# Mutating a nanobody against a DUF2442 domain protein

Target, a DUF2442 domain-containing protein from Eubacteriales: MVFGRHTMETILKAVTPLLDYRLALTFRNGSSAVVNMERRVRTLRFARLASPQVFSSVKADGDKVVWQDGGMSFGVYFHELLDAMLME

Starting nanobody (VHH): EVQLVESGGGLVQPGGSLRLSCAASGSISNSLVMAWYRQAPGKGRELVAGIYLGGVIKYADSVKGRFTISRDNAKNTLYLQMNSLRPEDTAVYYCAFLKISRSSGAVSTYWGQGTLVTVSS

The two are predicted to dock like this:
């Protein structure tokens, strides 16, 4: 359970793949960000993103960022992705 | 460039309290994450508490109920109120921000230098 959750269950509105392992994120408060996943692709958890087909399948699913690898999906909670970026 | 400077660390007895501050050289309102991490001797850095875009706050299980993260956007400062301190809270505490560039939307990471907290009888 996430503290502070109330009527605003997700802030993440959309995720769009860009070139060079970047993601365009849009948020429900009207702001946006560009996240560089290049270092994440070098980790075990996200190694599958090295495939262009997998990378480009990205979408927002509630508070998760999800990809498709063949017939299987995998993902990360948005907050977990941000925690991972901080630790790089 | 944003610089982060922690202060408020020191030596305190078990059961005591400290308030840490992290002063930012620029606005903190454009942050995806504002967080406190700590690193005890011989261990990796671990998340203590974070404020995420959208107002979500997360605490490590080991500090829930004892620590409170807060911010003052007008002063560009992040705080950590630490109550009921225990010897296992001994660590260097770091503030860290994940910020969106106003000009490009790109996301950058900033870390402070750390402030030492020692909890010992």
């Amino acid at each position: 359970m996430v503290f502070g959750r109330h009527t605003m269950e997700t802030i993440l509105k959309a995720v769009t793949p860009l070139l060079d392992y970047r993601l365009a994120l849009t948020f429900r408060n009207g702001s946006s960000a560009v996240v560089n996943m290049e270092r994440r692709v070098r980790t075990l958890r996200f190694a599958r993103l090295a495939s262009p087909q997998v990378f480009s399948s990205v979408k927002a699913d509630g508070d998760k960022v999800v990809w498709q690898d063949g017939g299987m999906s995998f993902g990360v909670y948005f907050h977990e992705l941000l925690d991972a970026m901080l630790m790089e | 460039e944003v610089q982060l400077v922690e202060s408020g660390g020191g030596l305190v007895q078990p059961g005591g309290s400290l308030r840490l501050s992290c002063a930012a050289s620029g606005s903190i309102s454009n942050s995806l994450v504002m967080a406190w991490y700590r690193q005890a001797p011989g261990k990796g850095r671990e998340l203590v508490a974070g404020i995420y875009l959208g107002g979500v706050i997360k605490y490590a299980d080991s500090v829930k109920g004892r620590f409170t993260i807060s911010r003052d956007n007008a002063k560009n400062t992040l705080y950590l109120q630490m109550n009921s301190l225990r010897p296992e809270d001994t660590a260097v505490y770091y503030c860290a921000f994940l910020k969106i560039s106003r000009s490009s939307g790109a996301v950058s990471t900033y870390w402070g230098q750390g402030t030492l907290v020692t909890v010992s009888s």

The site combines a helical stretch of the target, presenting hydrophobic L82, M85, L86 and M87 beside polar H79 and D83, with a strand surface carrying F27, A33 and V34. The binder's CDR2 meets the polar pair, CDR1 and CDR3 span helix and strands, and framework residues Y37 and W111 cover target L86 and M87.

All structures and binding effects here are computed, not measured. Numbering runs sequentially along each chain rather than by an antibody scheme. Each round mutates the current lead, the best design so far.

## Round 1: L53I + V56R

L53I + V56R is a predicted improvement on the starting design. Binder L53 rests on target I11 and F27; isoleucine keeps F27 and trades I11 for F78. Binder R56 lies against target H79, as valine did. Elsewhere, binder L32 picks up target A33, while binder V107 loses its backbone hydrogen bond to target V34.

Isoleucine's branching may suit the target's phenylalanines better, though neither mutation is tested alone. Both carry forward.

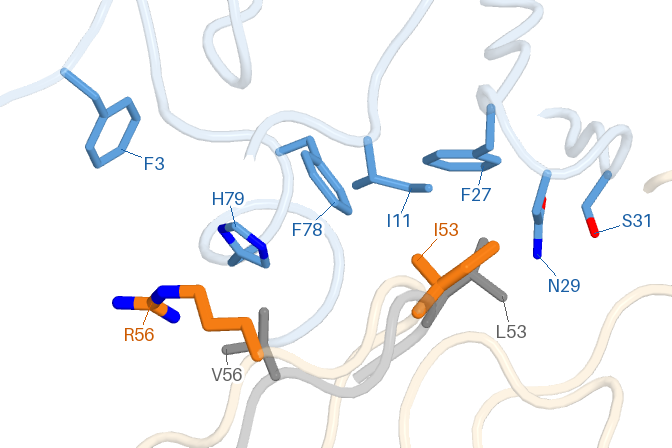
L53I + V56R, with old side chains gray, new ones orange and target residues, including I11, F27, F78 and H79, blue. Only one of the repeated predictions is pictured each time, with dashes for its possible hydrogen bonds; only those that persist from model to model count as bonds in the text.

## Round 2: Y52W + G54K

Y52W + G54K is likely a major setback. In the lead, binder Y52 lies against target H79 and D83 and hydrogen-bonds to D83, while binder G54 only grazes target I11. The variant cannot be placed reliably, so its contacts are unknown. Tryptophan removes the hydroxyl and both mutations add bulk, which may be more than CDR2 can accommodate here.

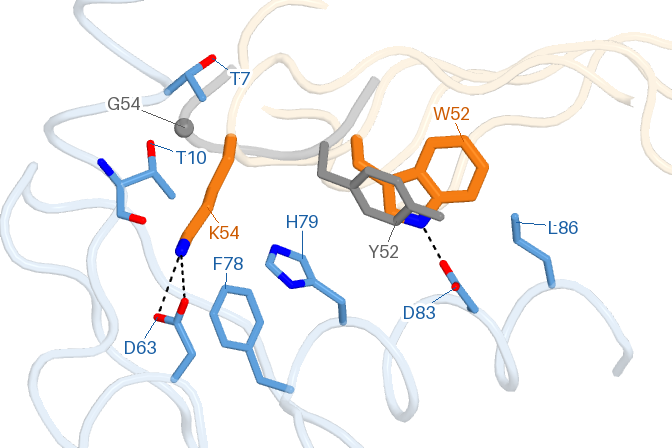
Y52W + G54K, with target residues including D63, F78, H79 and D83.

## Round 3: L32D + F97Y

With L32D + F97Y, predicted binding is much weaker than the current lead's. Binder L32 sits among target F27, A33 and L82, whereas binder F97 only brushes target L86. No dependable complex emerges. Burying a carboxylate in that hydrophobic patch is a plausible cost, although the tyrosine could contribute too.

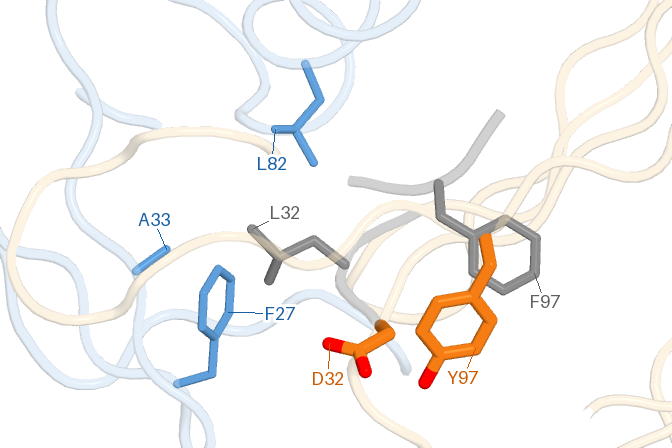
L32D + F97Y, with target F27, A33 and L82.

## Round 4: L32A + L98F

L32A + L98F yields a binder expected to grip far less firmly than the current lead. Binder L32 and L98 both touch target L82, and L98 also covers target M85 and L86. The new arrangement is uncertain, but alanine may leave a gap, and a rigid phenyl ring may not fit where leucine does.

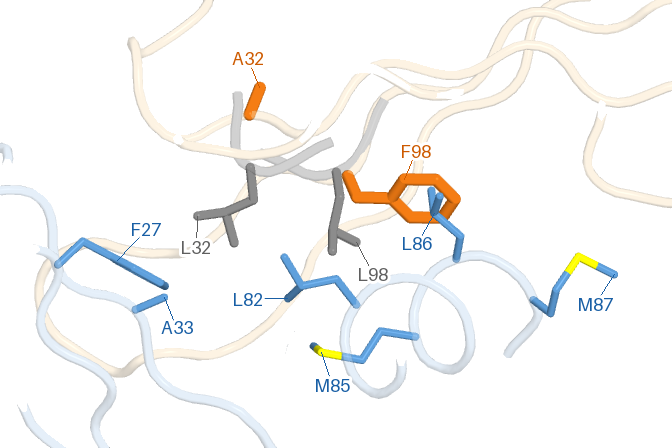
L32A + L98F laid onto the lead's pose, with target F27, A33, L82, M85, L86 and M87.

## Round 5: R56S + S104W

R56S + S104W makes essentially no predicted difference, and the lead stays. Binder S56 gives up the arginine's contact with target H79, and binder W104 skims target V34 much as serine did. Packing also lapses between binder L32 and target A33, and between binder V107 and target M85. Both mutated positions seem tolerant, unless opposing effects cancel.

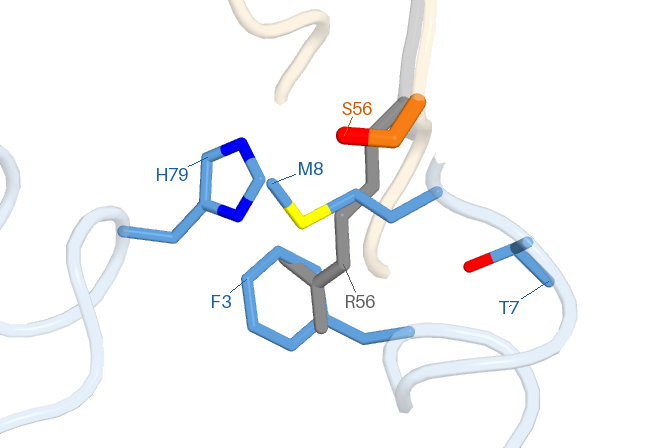
R56S, with target F3, T7, M8 and H79.

## Round 6: A35L + L98D

A35L + L98D is probably a large step backward. Binder A35 hardly reaches target L86, while binder L98 is seated on target L82, M85 and L86. The variant has no trustworthy placement. Aspartate would put a charge against that greasy helix face, and leucine at 35 could crowd its neighbours.

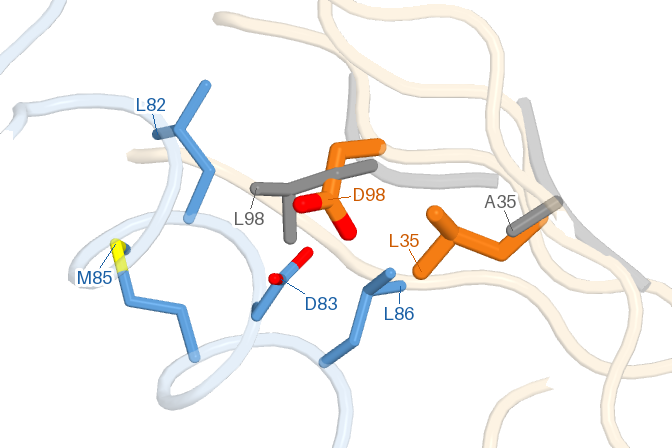
A35L + L98D laid onto the lead's pose, with target L82, D83, M85 and L86.

## Round 7: Y52N + R56H

For Y52N + R56H, modelled binding falls far below the current lead's. Binder N52 still hydrogen-bonds to target D83, but packs against target L82 instead of H79 and D83. Binder H56 keeps the contact with target H79 and adds a hydrogen bond to D83.

The nanobody also shifts. Its L32 leaves target L82, its L47 meets target L86, and its Y37 exchanges packing against target L86 and M87 for a hydrogen bond to the L86 backbone. The new polar contacts apparently do not repay the lost packing.

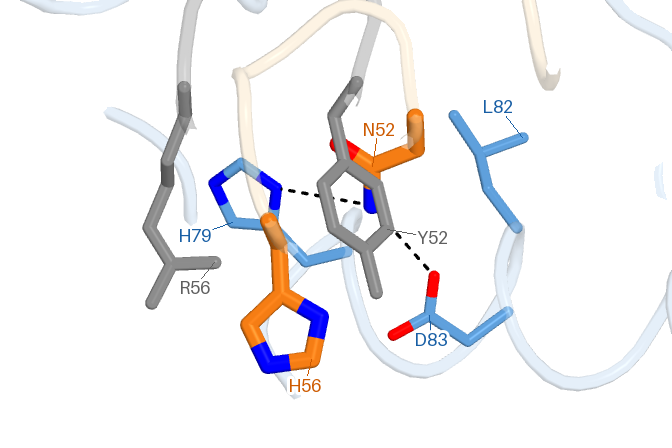
Y52N + R56H, with target H79, L82 and D83.

## Round 8: G54A + A96G

G54A + A96G gives a binder predicted to hold less firmly than the current lead. Binder A54 now rests on target I11, which glycine only grazed, and binder position 96 stays at the fringe of target L86. Binder R45 reaches target M87, binder W111 packs against target L86, and binder R56 forms a salt bridge with target D63.

These gains do not explain the decline. Adding or removing glycine changes backbone freedom, so the cost might lie within the nanobody.

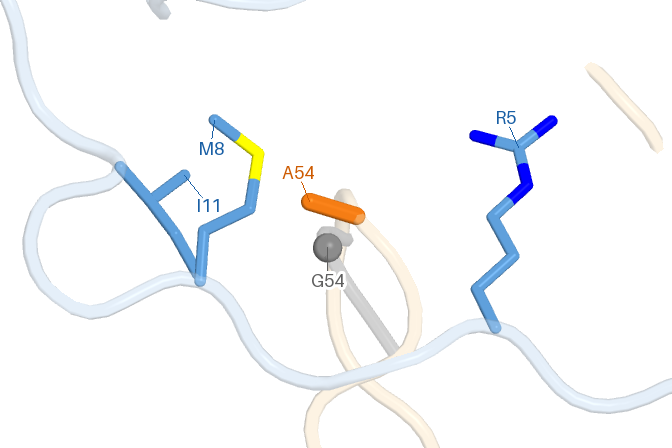
G54A, with target R5, M8 and I11.

## Round 9: Y52F + F97G

Y52F + F97G is a steep predicted regression, with no convincing bound arrangement. Phenylalanine keeps binder Y52's ring but lacks the hydroxyl for bonding to target D83. Binder F97 scarcely meets target L86, yet removing its side chain could loosen the base of CDR3. Either mutation might be responsible.

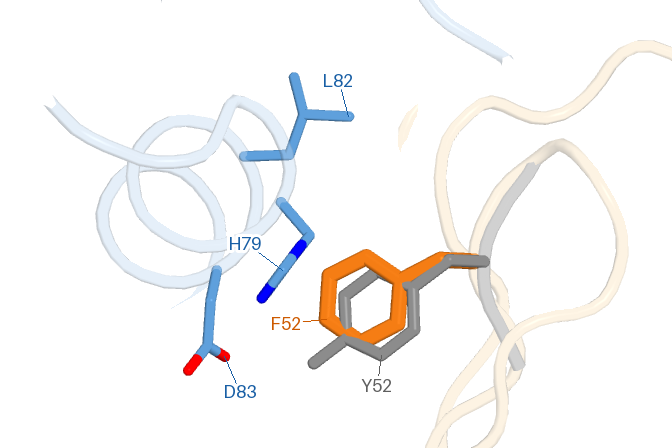
Y52F, with target H79, L82 and D83.

## Round 10: Y52R + L98R

Y52R + L98R is likely a severe setback. Arginine at binder position 52 could in principle pair with the tyrosine's partner, target D83, but no reliable complex supports that. Arginine at 98 would bring a long, charged side chain to target L82, M85 and L86, probably a poor substitute for leucine.

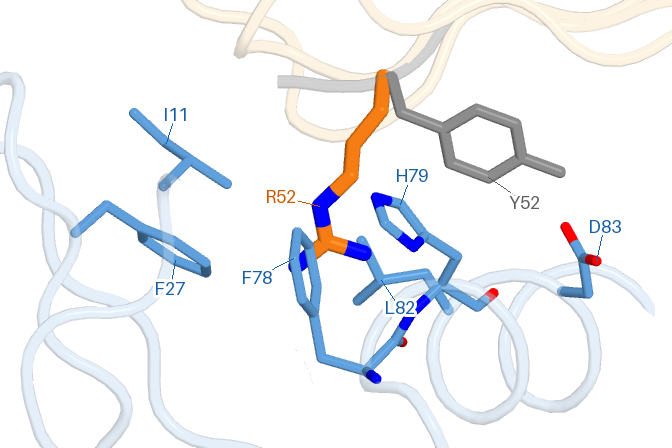
Y52R laid onto the lead's pose, with target residues including F78, H79, L82 and D83.

## Round 11: R56K + A96F

With R56K + A96F, computed binding weakens sharply. Binder R56 leans on target H79, binder A96 is marginal to target L86, and the variant's contacts cannot be assigned. Lysine keeps the charge and serine appears tolerated at 56 in round 5, so suspicion falls on phenylalanine crowding the base of CDR3, though this pair cannot prove it.

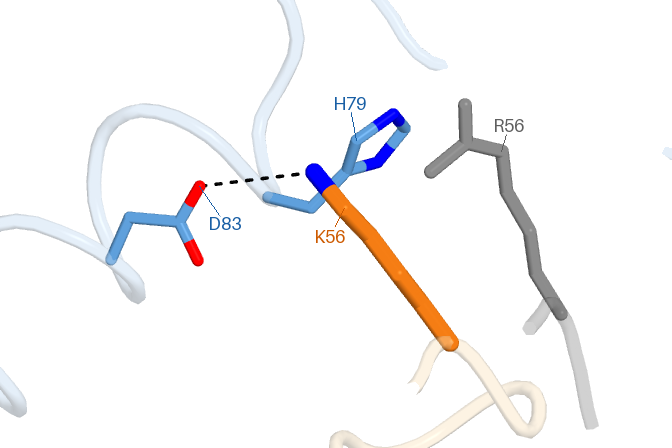
R56K, with target H79 and D83.

## Round 12: R56G + L98P

R56G + L98P yields a far looser predicted grip than the current lead's. Binder G56 loses target H79, and binder P98 retains target M85 but not L82 or L86. As the nanobody moves, its L32 and V33 meet target M85 and its Y52 stops packing against target D83. Binder Y37 again swaps packing against target L86 and M87 for a bond to the L86 backbone.

Proline covers less of the helix and constrains the binder's backbone, which could account for the rearrangement.

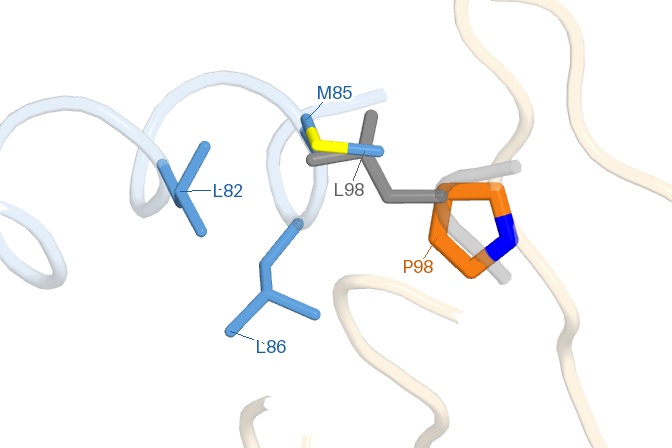
L98P, with target L82, M85 and L86.

## Round 13: Y52I + I100R

Y52I + I100R is modelled as a large regression, and where the variant sits is unclear. Isoleucine offers neither binder Y52's flat ring for target H79 nor its hydroxyl for target D83. Replacing binder I100 with arginine also puts a charge at a nonpolar contact with target A33. Both are plausible liabilities.

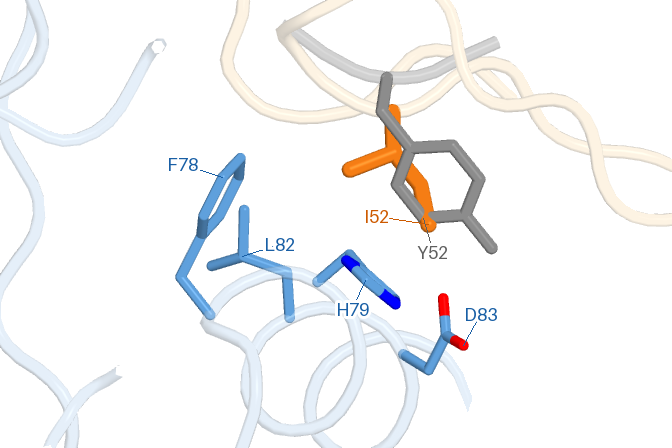
Y52I, with target F78, H79, L82 and D83.

## Round 14: G105L + A106E

G105L + A106E is likely an improvement on the current lead. Binder L105 keeps glycine's backbone hydrogen bond to target V34 and adds packing against target S32 and A33. Where alanine only brushed target V34, binder E106 lies against it and forms a salt bridge with target R22. Binder V107 also recovers its backbone bond to V34.

CDR3 pairs with a target strand here, and the larger side chains may steady that pairing. Both mutations join the lead.

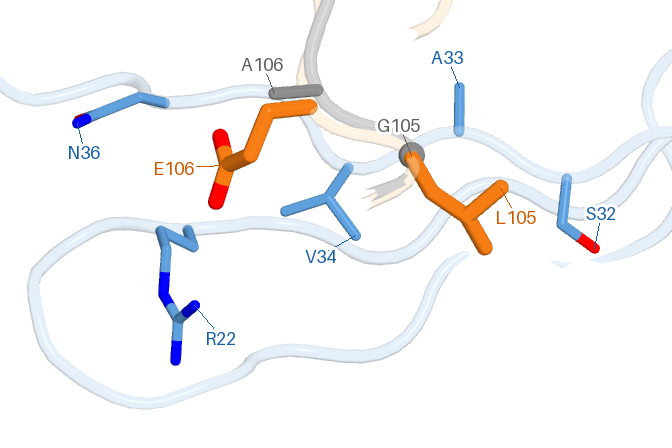
G105L + A106E, with target R22, S32, A33, V34 and N36.

## Round 15: K58R + T109A

With K58R + T109A, predicted binding improves over the current lead, and both carry forward. Binder K58's salt bridge to target D83 gives way to R58 packing against and hydrogen-bonding to target H79, which binder R56 no longer touches. Binder A109 keeps threonine's contact with target L86.

Arginine's flat guanidinium may suit the histidine, and alanine removes a hydroxyl near a hydrophobic surface, but their contributions cannot be separated.

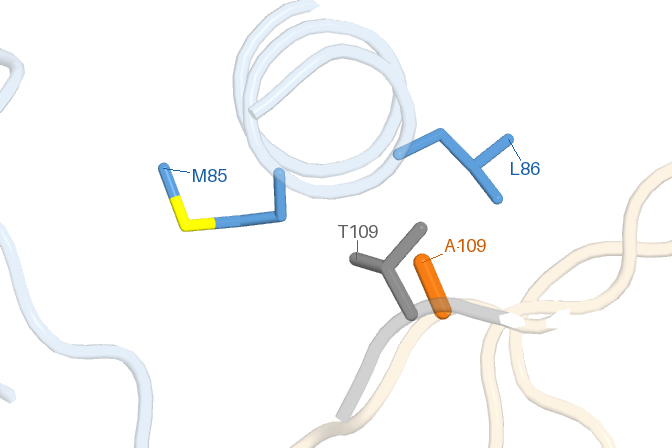
T109A, with target M85 and L86.

## Round 16: A35I + Y52G

A35I + Y52G gives a binder expected to hold far more weakly than the current lead, with no well-defined complex. Glycine removes the entire side chain that binder Y52 presents to target H79 and D83. Isoleucine may be too bulky to replace binder A35, which just reaches target L86.

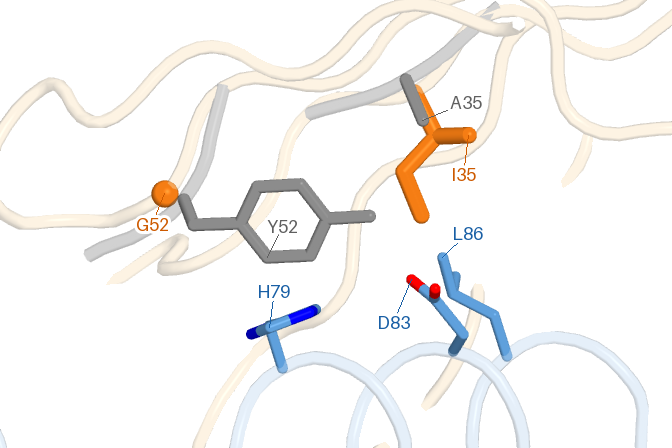
A35I + Y52G laid onto the lead's pose, with target H79, D83 and L86.

## Round 17: A96W + L105T

A96W + L105T is a large predicted regression, and the variant's placement is unresolved. Binder L105 bonds to target V34 through its backbone, which threonine could in principle also do. Binder A96 has little contact with target L86, so, as in round 11, an aromatic group there may disturb the nanobody itself. Neither mutation is isolated.

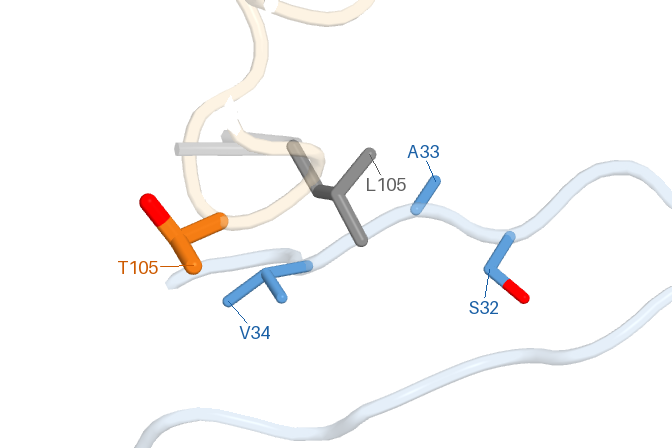
L105T laid onto the lead's pose, with target S32, A33 and V34.

## The resulting design: L53I + V56R + K58R + G105L + A106E + T109A

The best design is the lead from round 15: EVQLVESGGGLVQPGGSLRLSCAASGSISNSLVMAWYRQAPGKGRELVAGIYIGGRIRYADSVKGRFTISRDNAKNTLYLQMNSLRPEDTAVYYCAFLKISRSSLEVSAYWGQGTLVTVSS

It is predicted to bind far better than the start, and its interface is modelled with confidence. In this final model, binder I53 also touches target N29 and binder V107 reaches target V35. Binder E106's salt bridge and L105's side-chain packing from round 14 are absent, so they are less certain than the backbone pairing with target V34, which persists.

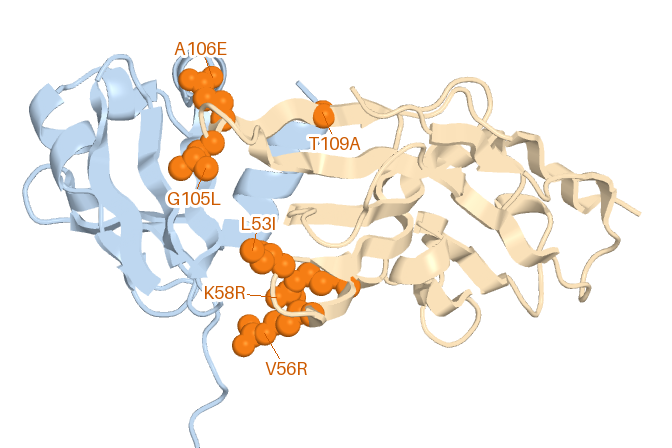
The final complex, with the target pale blue, the binder pale orange and side chains that differ from the start as orange spheres.

## What this target wants from a binder

The predictions favor closely fitting hydrophobic cover for target L82, M85, L86 and M87: leucines at binder positions 32 and 98, supported by V33, Y37, A109 and W111. At target H79 and D83 they favor binder Y52, with both ring and hydroxyl, and R58 alongside, while aliphatic I53 meets target F27 and F78. Along the strand, they favor backbone bonds from binder 105 and 107 to target V34, with the L105 and E106 pair in place and nonpolar I100 against target A33. Binder positions 56 and 104 look more forgiving.

The predictions disfavor variants that replace binder Y52 or F97, charge or resize L32 or L98, charge I100, or enlarge A35, G54 or A96. Because the mutations come in pairs, each single-position preference is an inference. Extra contacts alone do not ensure better predicted binding, and a residue that hardly meets the target is not necessarily free to change.